This site on a YhcH/YjgK/YiaL family protein from Pseudobutyrivibrio posed a problem of mixed chemistry. Acidic and basic side chains lay close together among exposed hydrophobic ones, and a nanobody had to accommodate all three across a surface of strands and loops.

Target: MKTINDIDARIERVSKMLLAGEYEDVPSGILADGTPYRISEYETKDAKDCIIESHRNHIDVQFVISGSEWINLYAGSGLTSVGEYNAEADAEFWQDGIIESRTIMRPGSIMVIKENVPHMGCVQIDGPEKVKKLVCKIEA

Starting nanobody: EVQLVESGGGQVETGGSLRLSCQASGSNFDDYYMAWFRQRPGKEREFVATIGPGGGTATYGSSVKGRFTISRDNAKSTVYLQMNSLKPEDTAVYYCYAWEDPPSSWGQGTQVTVSS

Folding the sequences together gives this model.
């Protein structure tokens, strides 16, 4: 079991590497400390075409390389589950959430999304926009 | 970004069967969590079924469990939904969904109409 201090230190280390550009521009890679990452390119869409999701066993460190999107974070209550938890993907889906906060992610923005925090990304700001984003998954 | 195209929708009588297909392109299909959702007129999109990246554990919405079966063929980059014992309540637009955190991707949908 990892301690909270070890996890926070890893999040800080990963964030510094991302801000310094210490990654390769490839669809999947590994940071210098062994942390795996993925880079995705996509277009933002209307919020009604996005989905609320959460992860039980990992923490996201999300880093926007180019483009901009909203990311909505939801309260842990008031959600209606959609289906069952999928252990292979470490994912579950939700409806009817209450937005607790929302943030525009711009190039250079980093967001840490802790385990079990419901969130929705890929939300357009002023219509469809191409976004390039790197995500690290840190075991909680 | 993965692109998804559904097919196999149509009109069928109550008690009938239909098989939907979802073809994926432009991505590493084997790594995706795949799902089917549906949207009845005037209602929100609702969960139908999921299947894990390696063709692992499938899960189902309570209203379709025992009647619908999700499967995938990774060699063909295709996900299927076998729908048996169809009811008028199953009438909806059915959407294929691929999750790649992030982003997620939706197909454009295929209409299923079950007549009484």
């Amino acid at each position: 079991m990892k301690t909270i201090n070890d996890i926070d230190a890893r999040i800080e280390r990963v964030s510094k590497m991302l801000l310094a550009g210490e990654y390769e521009d490839v669809p999947s890679g590994i940071l210098a400390d062994g942390t795996p990452y993925r880079i995705s390119e996509y277009e933002t869409k209307d919020a009604k075409d996005c989905i609320i999701e959460s992860h039980r066993n990992h923490i996201d460190v999300q880093f926007v390389i180019s483009g901009s999107e909203w990311i909505n974070l939801y309260a842990g209550s008031g959600l209606t589950s959609v289906g069952e938890y999928n252990a292979e993907a470490d994912a579950e889906f939700w409806q009817d959430g209450i937005i607790e906060s929302r943030t525009i992610m711009r190039p250079g923005s980093i967001m840490v999304i802790k385990e079990n925090v419901p969130h929705m990304g890929c939300v357009q700001i002023d219509g469809p926009e191409k976004v390039k984003k790197l995500v690290c998954k840190i075991e909680a | 970004e993965v692109q998804l195209v559904e097919s196999g929708g149509g009109q069928v009588e109550t008690g009938g069967s239909l098989r939907l297909s979802c073809q994926a392109s432009g991505s590493n299909f084997d790594d995706y969590y795949m799902a089917w959702f549906r949207q009845r007129p005037g209602k929100e999109r609702e969960f139908v079924a999921t299947i894990g990246p390696g063709g692992g554990t499938a899960t189902y919405g309570s209203s379709v469990k025992g009647r619908f079966t999700i499967s995938r063929d990774n060699a063909k980059s295709t996900v299927y939904l076998q729908m048996n014992s169809l009811k008028p309540e199953d009438t909806a637009v059915y959407y294929c969904y691929a999750w790649e955190d992030p982003p997620s991707s939706w197909g454009q949908g295929t209409q299923v109409t079950v007549s009484s």

All structures and binding outcomes here were computational predictions, and none was measured. Numbering runs sequentially along each chain, without an antibody scheme. Each round was compared with the parent, the best design up to that point.

## Round 1: G52R/P103F

The binder's Gly52, in CDR2, grazed target Glu88, while Pro103 in CDR3 packed on target Tyr42. Replacing both was predicted to impair binding severely. No reliable pose emerged, so the cause was uncertain, though both edits put bulk where compact residues may have shaped the loops.

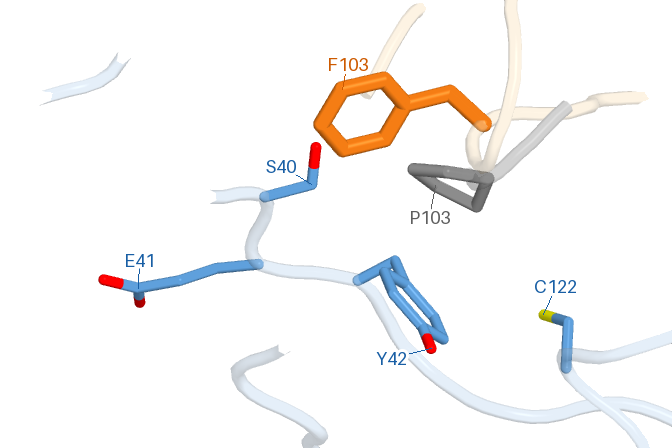
P103F near target Ser40, Glu41, Tyr42 and Cys122, with the old side chain gray, the new one orange and target residues blue. Each close-up shows one of several predicted models, with close polar atoms joined by dashes; the text goes by what most predictions agree on, which may be fewer bonds.

## Round 2: T57S/Y97R

Thr57 in CDR2 lightly touched target Asn86 and Glu88, and Tyr97 in CDR3 rested on target Ile51. The pair was predicted to impair binding. The variant could not be placed confidently, but a charge facing isoleucine seemed a likelier liability than a missing methyl group.

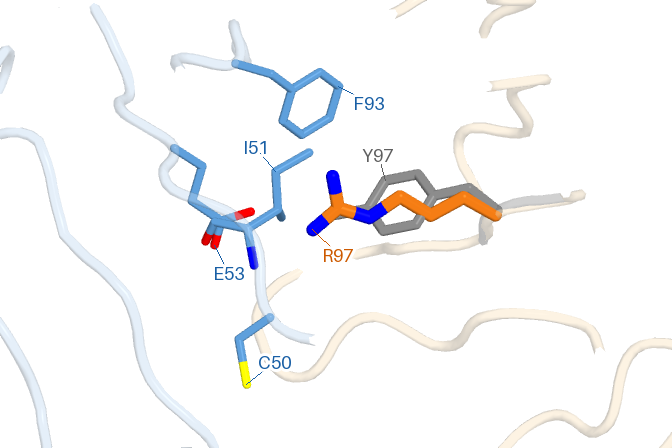
Y97R laid onto the parent's pose, with target Cys50, Ile51, Glu53 and Phe93.

## Round 3: S104Q

Ser104 in CDR3 hydrogen-bonded through its backbone to target Lys45. With glutamine there, predicted binding was essentially unchanged, and the parent stayed. The bond survived, as a main-chain interaction could, although the binder's Trp99 lost contact with target Ala89.

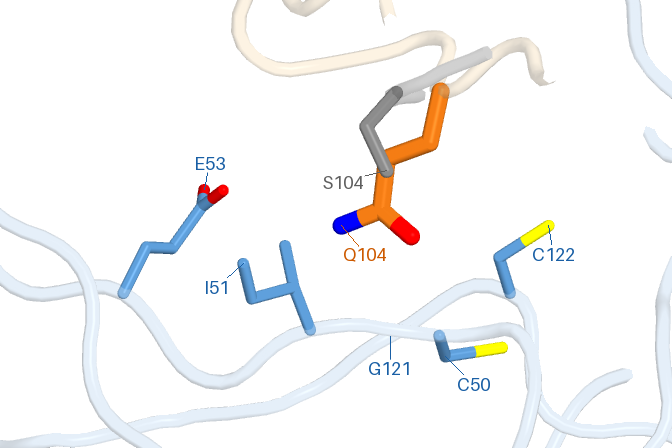
S104Q with target Cys50, Ile51, Glu53, Gly121 and Cys122.

## Round 4: G56Y/D101Y

Gly56 in CDR2 had no steady partner. Asp101 in CDR3 formed a salt bridge with target Lys137 and a hydrogen bond with His55, despite lying near the target's acidic Glu53 and Asp60. The two tyrosines were predicted to impair binding greatly, and left no trustworthy pose. Losing the carboxylate's partners was a plausible cause, though replacing the glycine could also have disturbed CDR2.

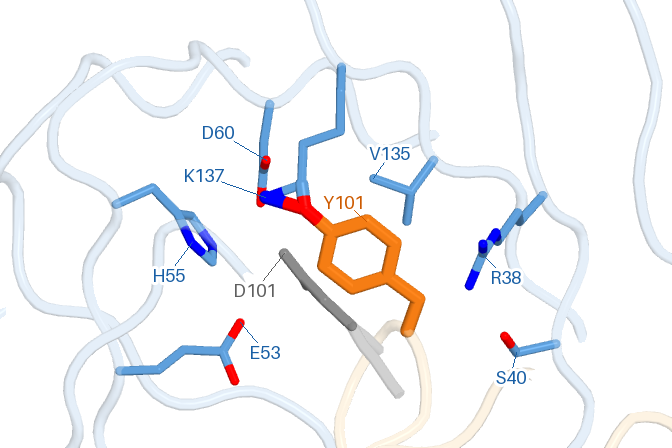
D101Y with target Arg38, Ser40, Glu53, His55, Asp60, Val135 and Lys137.

## Round 5: I51L/T59V

In CDR2, the binder's Ile51 made no lasting target contact, whereas Thr59 packed on target Glu84. Modelled binding was impaired. Without a dependable pose, contacts offered no explanation; valine may have suited an acidic neighbor poorly, or leucine may have altered the loop's support.

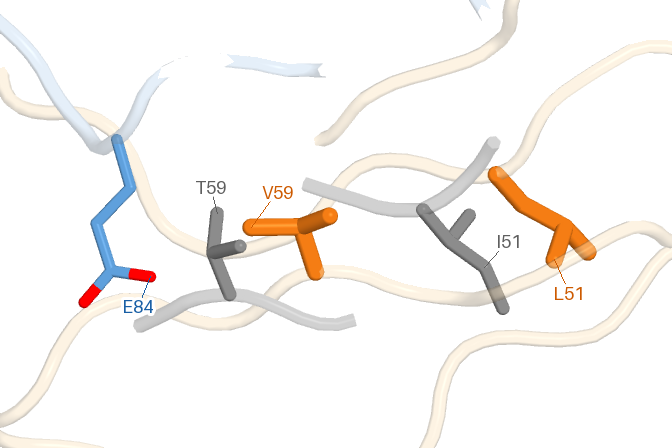
T59V and I51L with target Glu84.

## Round 6: G54A

Gly54 in CDR2 just brushed target Glu88. Adding a methyl group made no appreciable difference to predicted binding, and the edit was dropped. Alanine touched Glu88 just as lightly, suggesting room for a small side chain but little to gain from it.

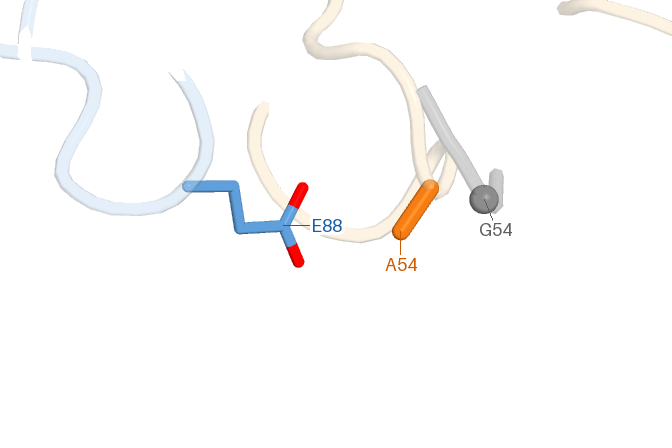
G54A beside target Glu88.

## Round 7: D31Y/T59S

Asp31 in CDR1 made glancing contact with target Arg38, and Thr59 lay against target Glu84. Predicted binding stayed about level, so the parent was retained. Tyr31 found no steady partner, Ser59 only skimmed target Gly83 and Glu84, and the binder's Trp99 lost its hydrogen bond to target Glu53. These interactions apparently contributed little in this setting.

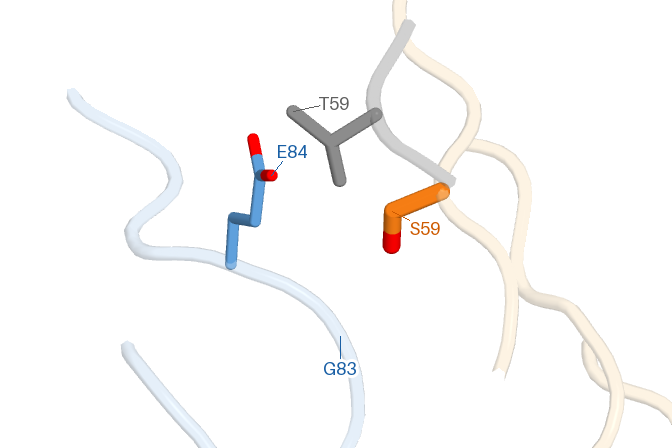
T59S with target Gly83 and Glu84.

## Round 8: Y33L/S104Q

Tyr33 in CDR1 packed on target Asn86 and Ala89, while the backbone of Ser104 bonded to target Lys45. Together the edits were predicted to improve binding substantially, and the variant became the parent. Leu33 kept Asn86 and now reached target Phe93, while Gln104 preserved the backbone bond. Since S104Q alone had been neutral, leucine probably supplied most of the gain, its branched side chain fitting against the phenyl ring. Cooperation between the edits remained possible.

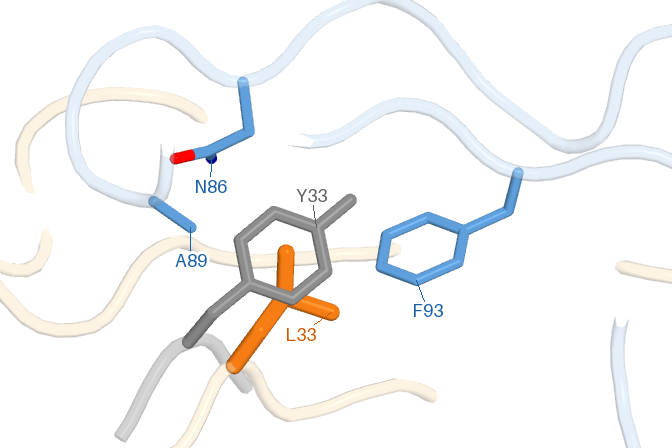
Y33L with target Asn86, Ala89 and Phe93.

## Round 9: T57S/P102A

Thr57 sat at the edge of target Asn86 and Glu88, and Pro102 in CDR3 packed on target Tyr42 and Lys133. Trimming both was predicted to improve binding, and both were carried forward. Ser57 settled against Glu88, and Ala102 retained Tyr42. The binder's Asp101 gained a salt bridge to target Arg38 and moved away from Glu53 and Asp60. Removing the proline may have let CDR3 adjust, but neither edit was tested alone.

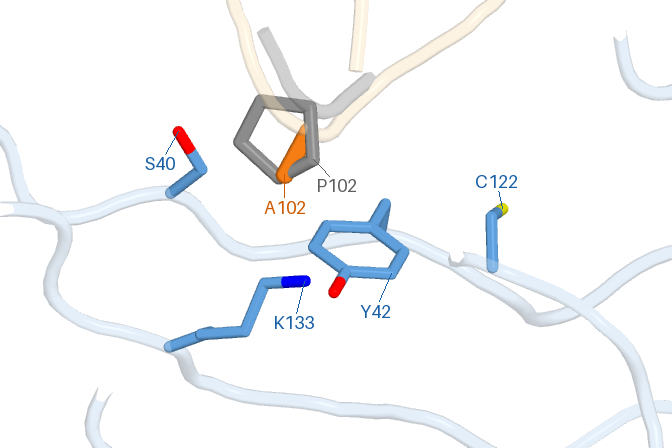
P102A with target Ser40, Tyr42, Cys122 and Lys133.

## Round 10: D101N/P103Y

Asp101 now bridged target Arg38 and Lys137, and Pro103 lay on target Ser40 and Tyr42. This combination was predicted to impair binding sharply. Asn101 made only faint contacts, and although Tyr103 still met Tyr42, the binder's Ala102 no longer did. Framework Glu1 also lost its salt bridge to target Lys45. A neutral amide could not replace the ion pairs, and the larger ring may have displaced the loop; either could have mattered.

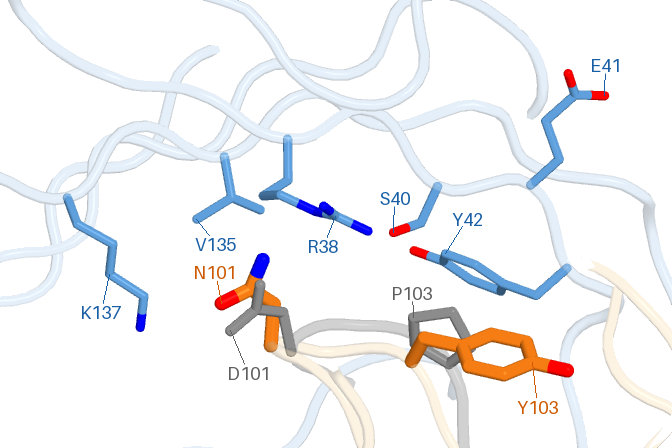
D101N and P103Y with target Arg38, Ser40, Glu41, Tyr42, Val135 and Lys137.

## Round 11: L33G/S57D

Leu33 packed on target Asn86 and Phe93, and Ser57 on target Glu88. The prediction was a large impairment of binding. Gly33 made no steady contact, and the binder's Glu1 lost its hold on the target. Asp57 hydrogen-bonded to target Asn86, Ala87 and Glu88 but placed its charge near that glutamate. The new bonds apparently could not offset the lost packing, the repulsion, or both.

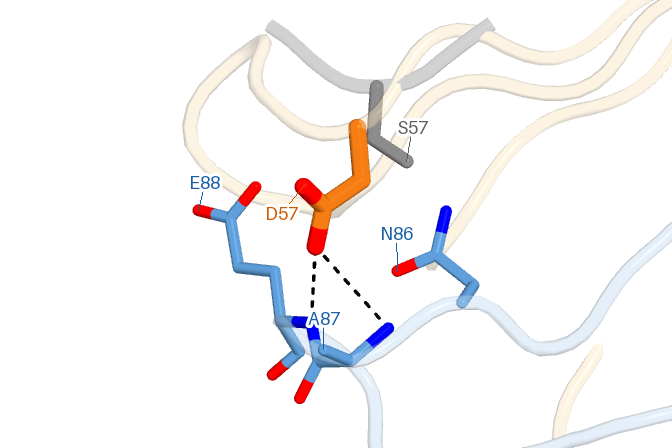
S57D with target Asn86, Ala87 and Glu88.

## Round 12: P103Y/Q104W

Pro103 contacted target Ser40 and Tyr42. In this parent, Gln104 packed on target Cys50 and bonded to the Ile51 backbone, besides holding Lys45 through its own main chain. Two aromatics here were predicted to impair binding badly. No credible pose was found. Crowding seemed likely, since every variant with an aromatic at 103 had fared poorly, though always alongside another edit.

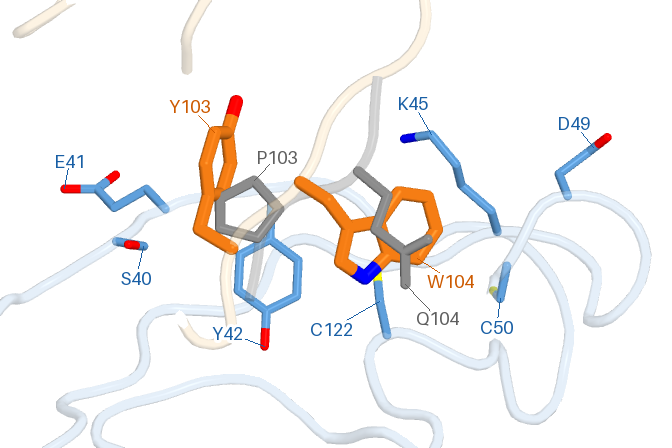
Q104W and P103Y with target Ser40, Glu41, Tyr42, Lys45, Asp49, Cys50 and Cys122.

## Round 13: Y97K

Tyr97 packed against target Ile51. Lysine alone was enough to impair predicted binding severely. It still reached Ile51, but framework Phe37 lost that contact, framework Arg45 lost its salt bridge to target Asp49, and Trp99 lost its bond to target Glu53. Together with the earlier arginine variant, this suggested that the hydrophobic patch preferred a ring to a flexible cation.

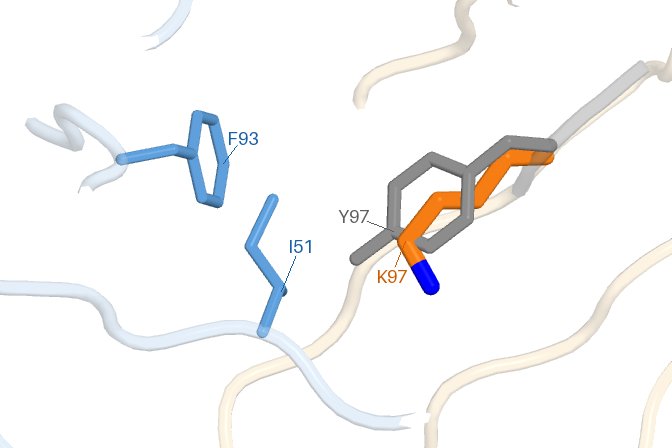
Y97K with target Ile51 and Phe93.

## Round 14: L33F/I51R

Leu33 lay against target Asn86 and Phe93, while the binder's Ile51 only grazed Asn86. Binding was predicted to be much impaired. Phe33 kept both partners and Arg51 found none, but Pro53 and Gly54 in CDR2 lost their contacts with target Glu88. Arginine at a normally inward-facing position may have distorted CDR2, or phenylalanine, like the original tyrosine, may have been too bulky.

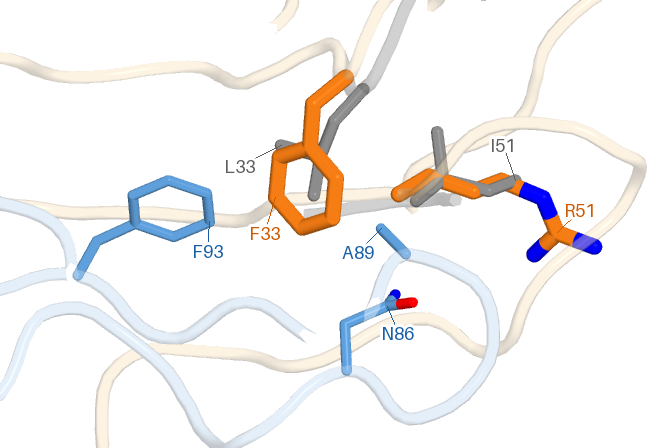
L33F and I51R with target Asn86, Ala89 and Phe93.

## Round 15: N28G/W99K

Asn28 in CDR1 had no steady contact. Trp99 in CDR3 hydrogen-bonded to target Glu53 and packed on it and on His55, Ala91 and Phe93. The edits left predicted binding much as it was and were not kept. Gly28 remained unengaged, while Lys99 formed a salt bridge with Glu53 and touched Phe93. Either the ion pair compensated for the indole, or the indole was worth less than its contacts implied.

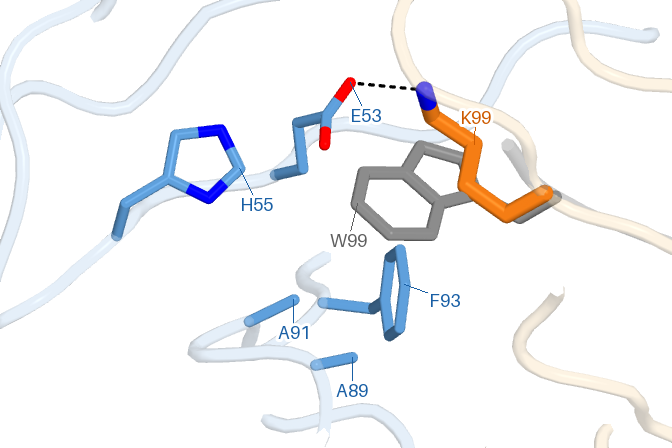
W99K with target Glu53, His55, Ala89, Ala91 and Phe93.

## Round 16: W99S

Trp99 still spanned target Glu53, His55, Ala91 and Phe93. Cutting it back to serine was predicted to improve binding, and the edit was kept. Ser99 itself scarcely touched target Arg38 and Phe93. CDR1, however, gained contacts: Asn28 packed on target Pro27, and Asp31 hydrogen-bonded to target Ser28 and Arg38. The binder's Glu100 now lay against Glu53, His55 and Ala91, the tryptophan's former partners. Removing bulk probably let the loops reseat, outweighing the salt bridges lost from binder Glu1 to target Lys45 and from Asp31 and Asp101 to Arg38.

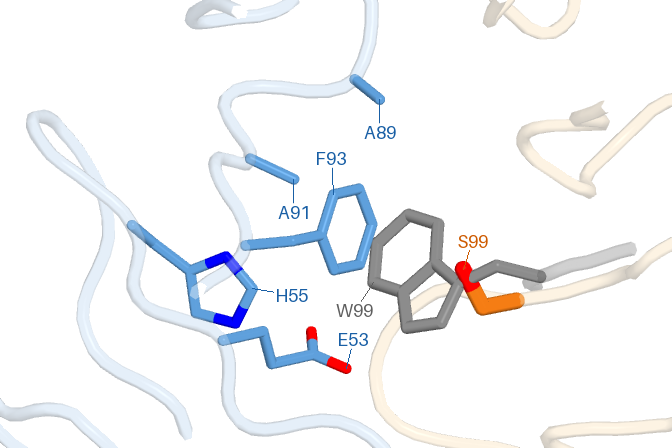
W99S with target Glu53, His55, Ala89, Ala91 and Phe93.

## The final design

The best design carried Y33L/T57S/W99S/P102A/S104Q. It had a confidently modelled interface and was predicted to bind far better than the starting nanobody.

Final nanobody: EVQLVESGGGQVETGGSLRLSCQASGSNFDDYLMAWFRQRPGKEREFVATIGPGGGSATYGSSVKGRFTISRDNAKSTVYLQMNSLKPEDTAVYYCYASEDAPQSWGQGTQVTVSS

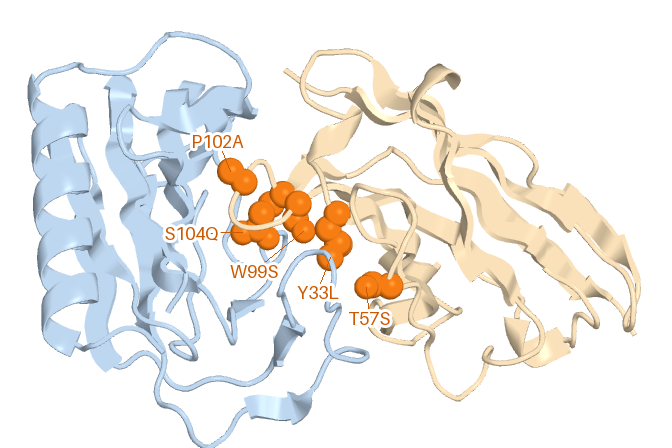
The final complex, with the target pale blue, the binder pale orange and side chains differing from the start as orange spheres.

## What the target wanted

The predictions favored a medium aliphatic side chain at binder position 33, against target Asn86, Ala89 and Phe93, and tyrosine at 97, joining framework Phe37 and Trp106 on target Ile51. They favored small residues at 99 and, with less direct evidence, at 57 and 102.

In the final model, acidic CDR3 residues carried the polar center. Glu100 paired with target Arg38 and Lys137, and Asp101 with Lys137 while bonding to His55, Gln62 and His119, despite acidic neighbors. Pro103 packed on target Tyr42, Gln104 bonded to the target backbone at Ile51 and Gly121, and CDR2 held target Asn86 and Glu88 largely through its main chain.

The predictions argued against a positive charge at 97. From paired edits, they also cautioned against glycine or aromatics at 33, an acid at 57, removing the charge at 101, aromatics at 103 and 104, and bulky additions within CDR2. Overall, they favored side chains modest enough to let the loops sit close to the target.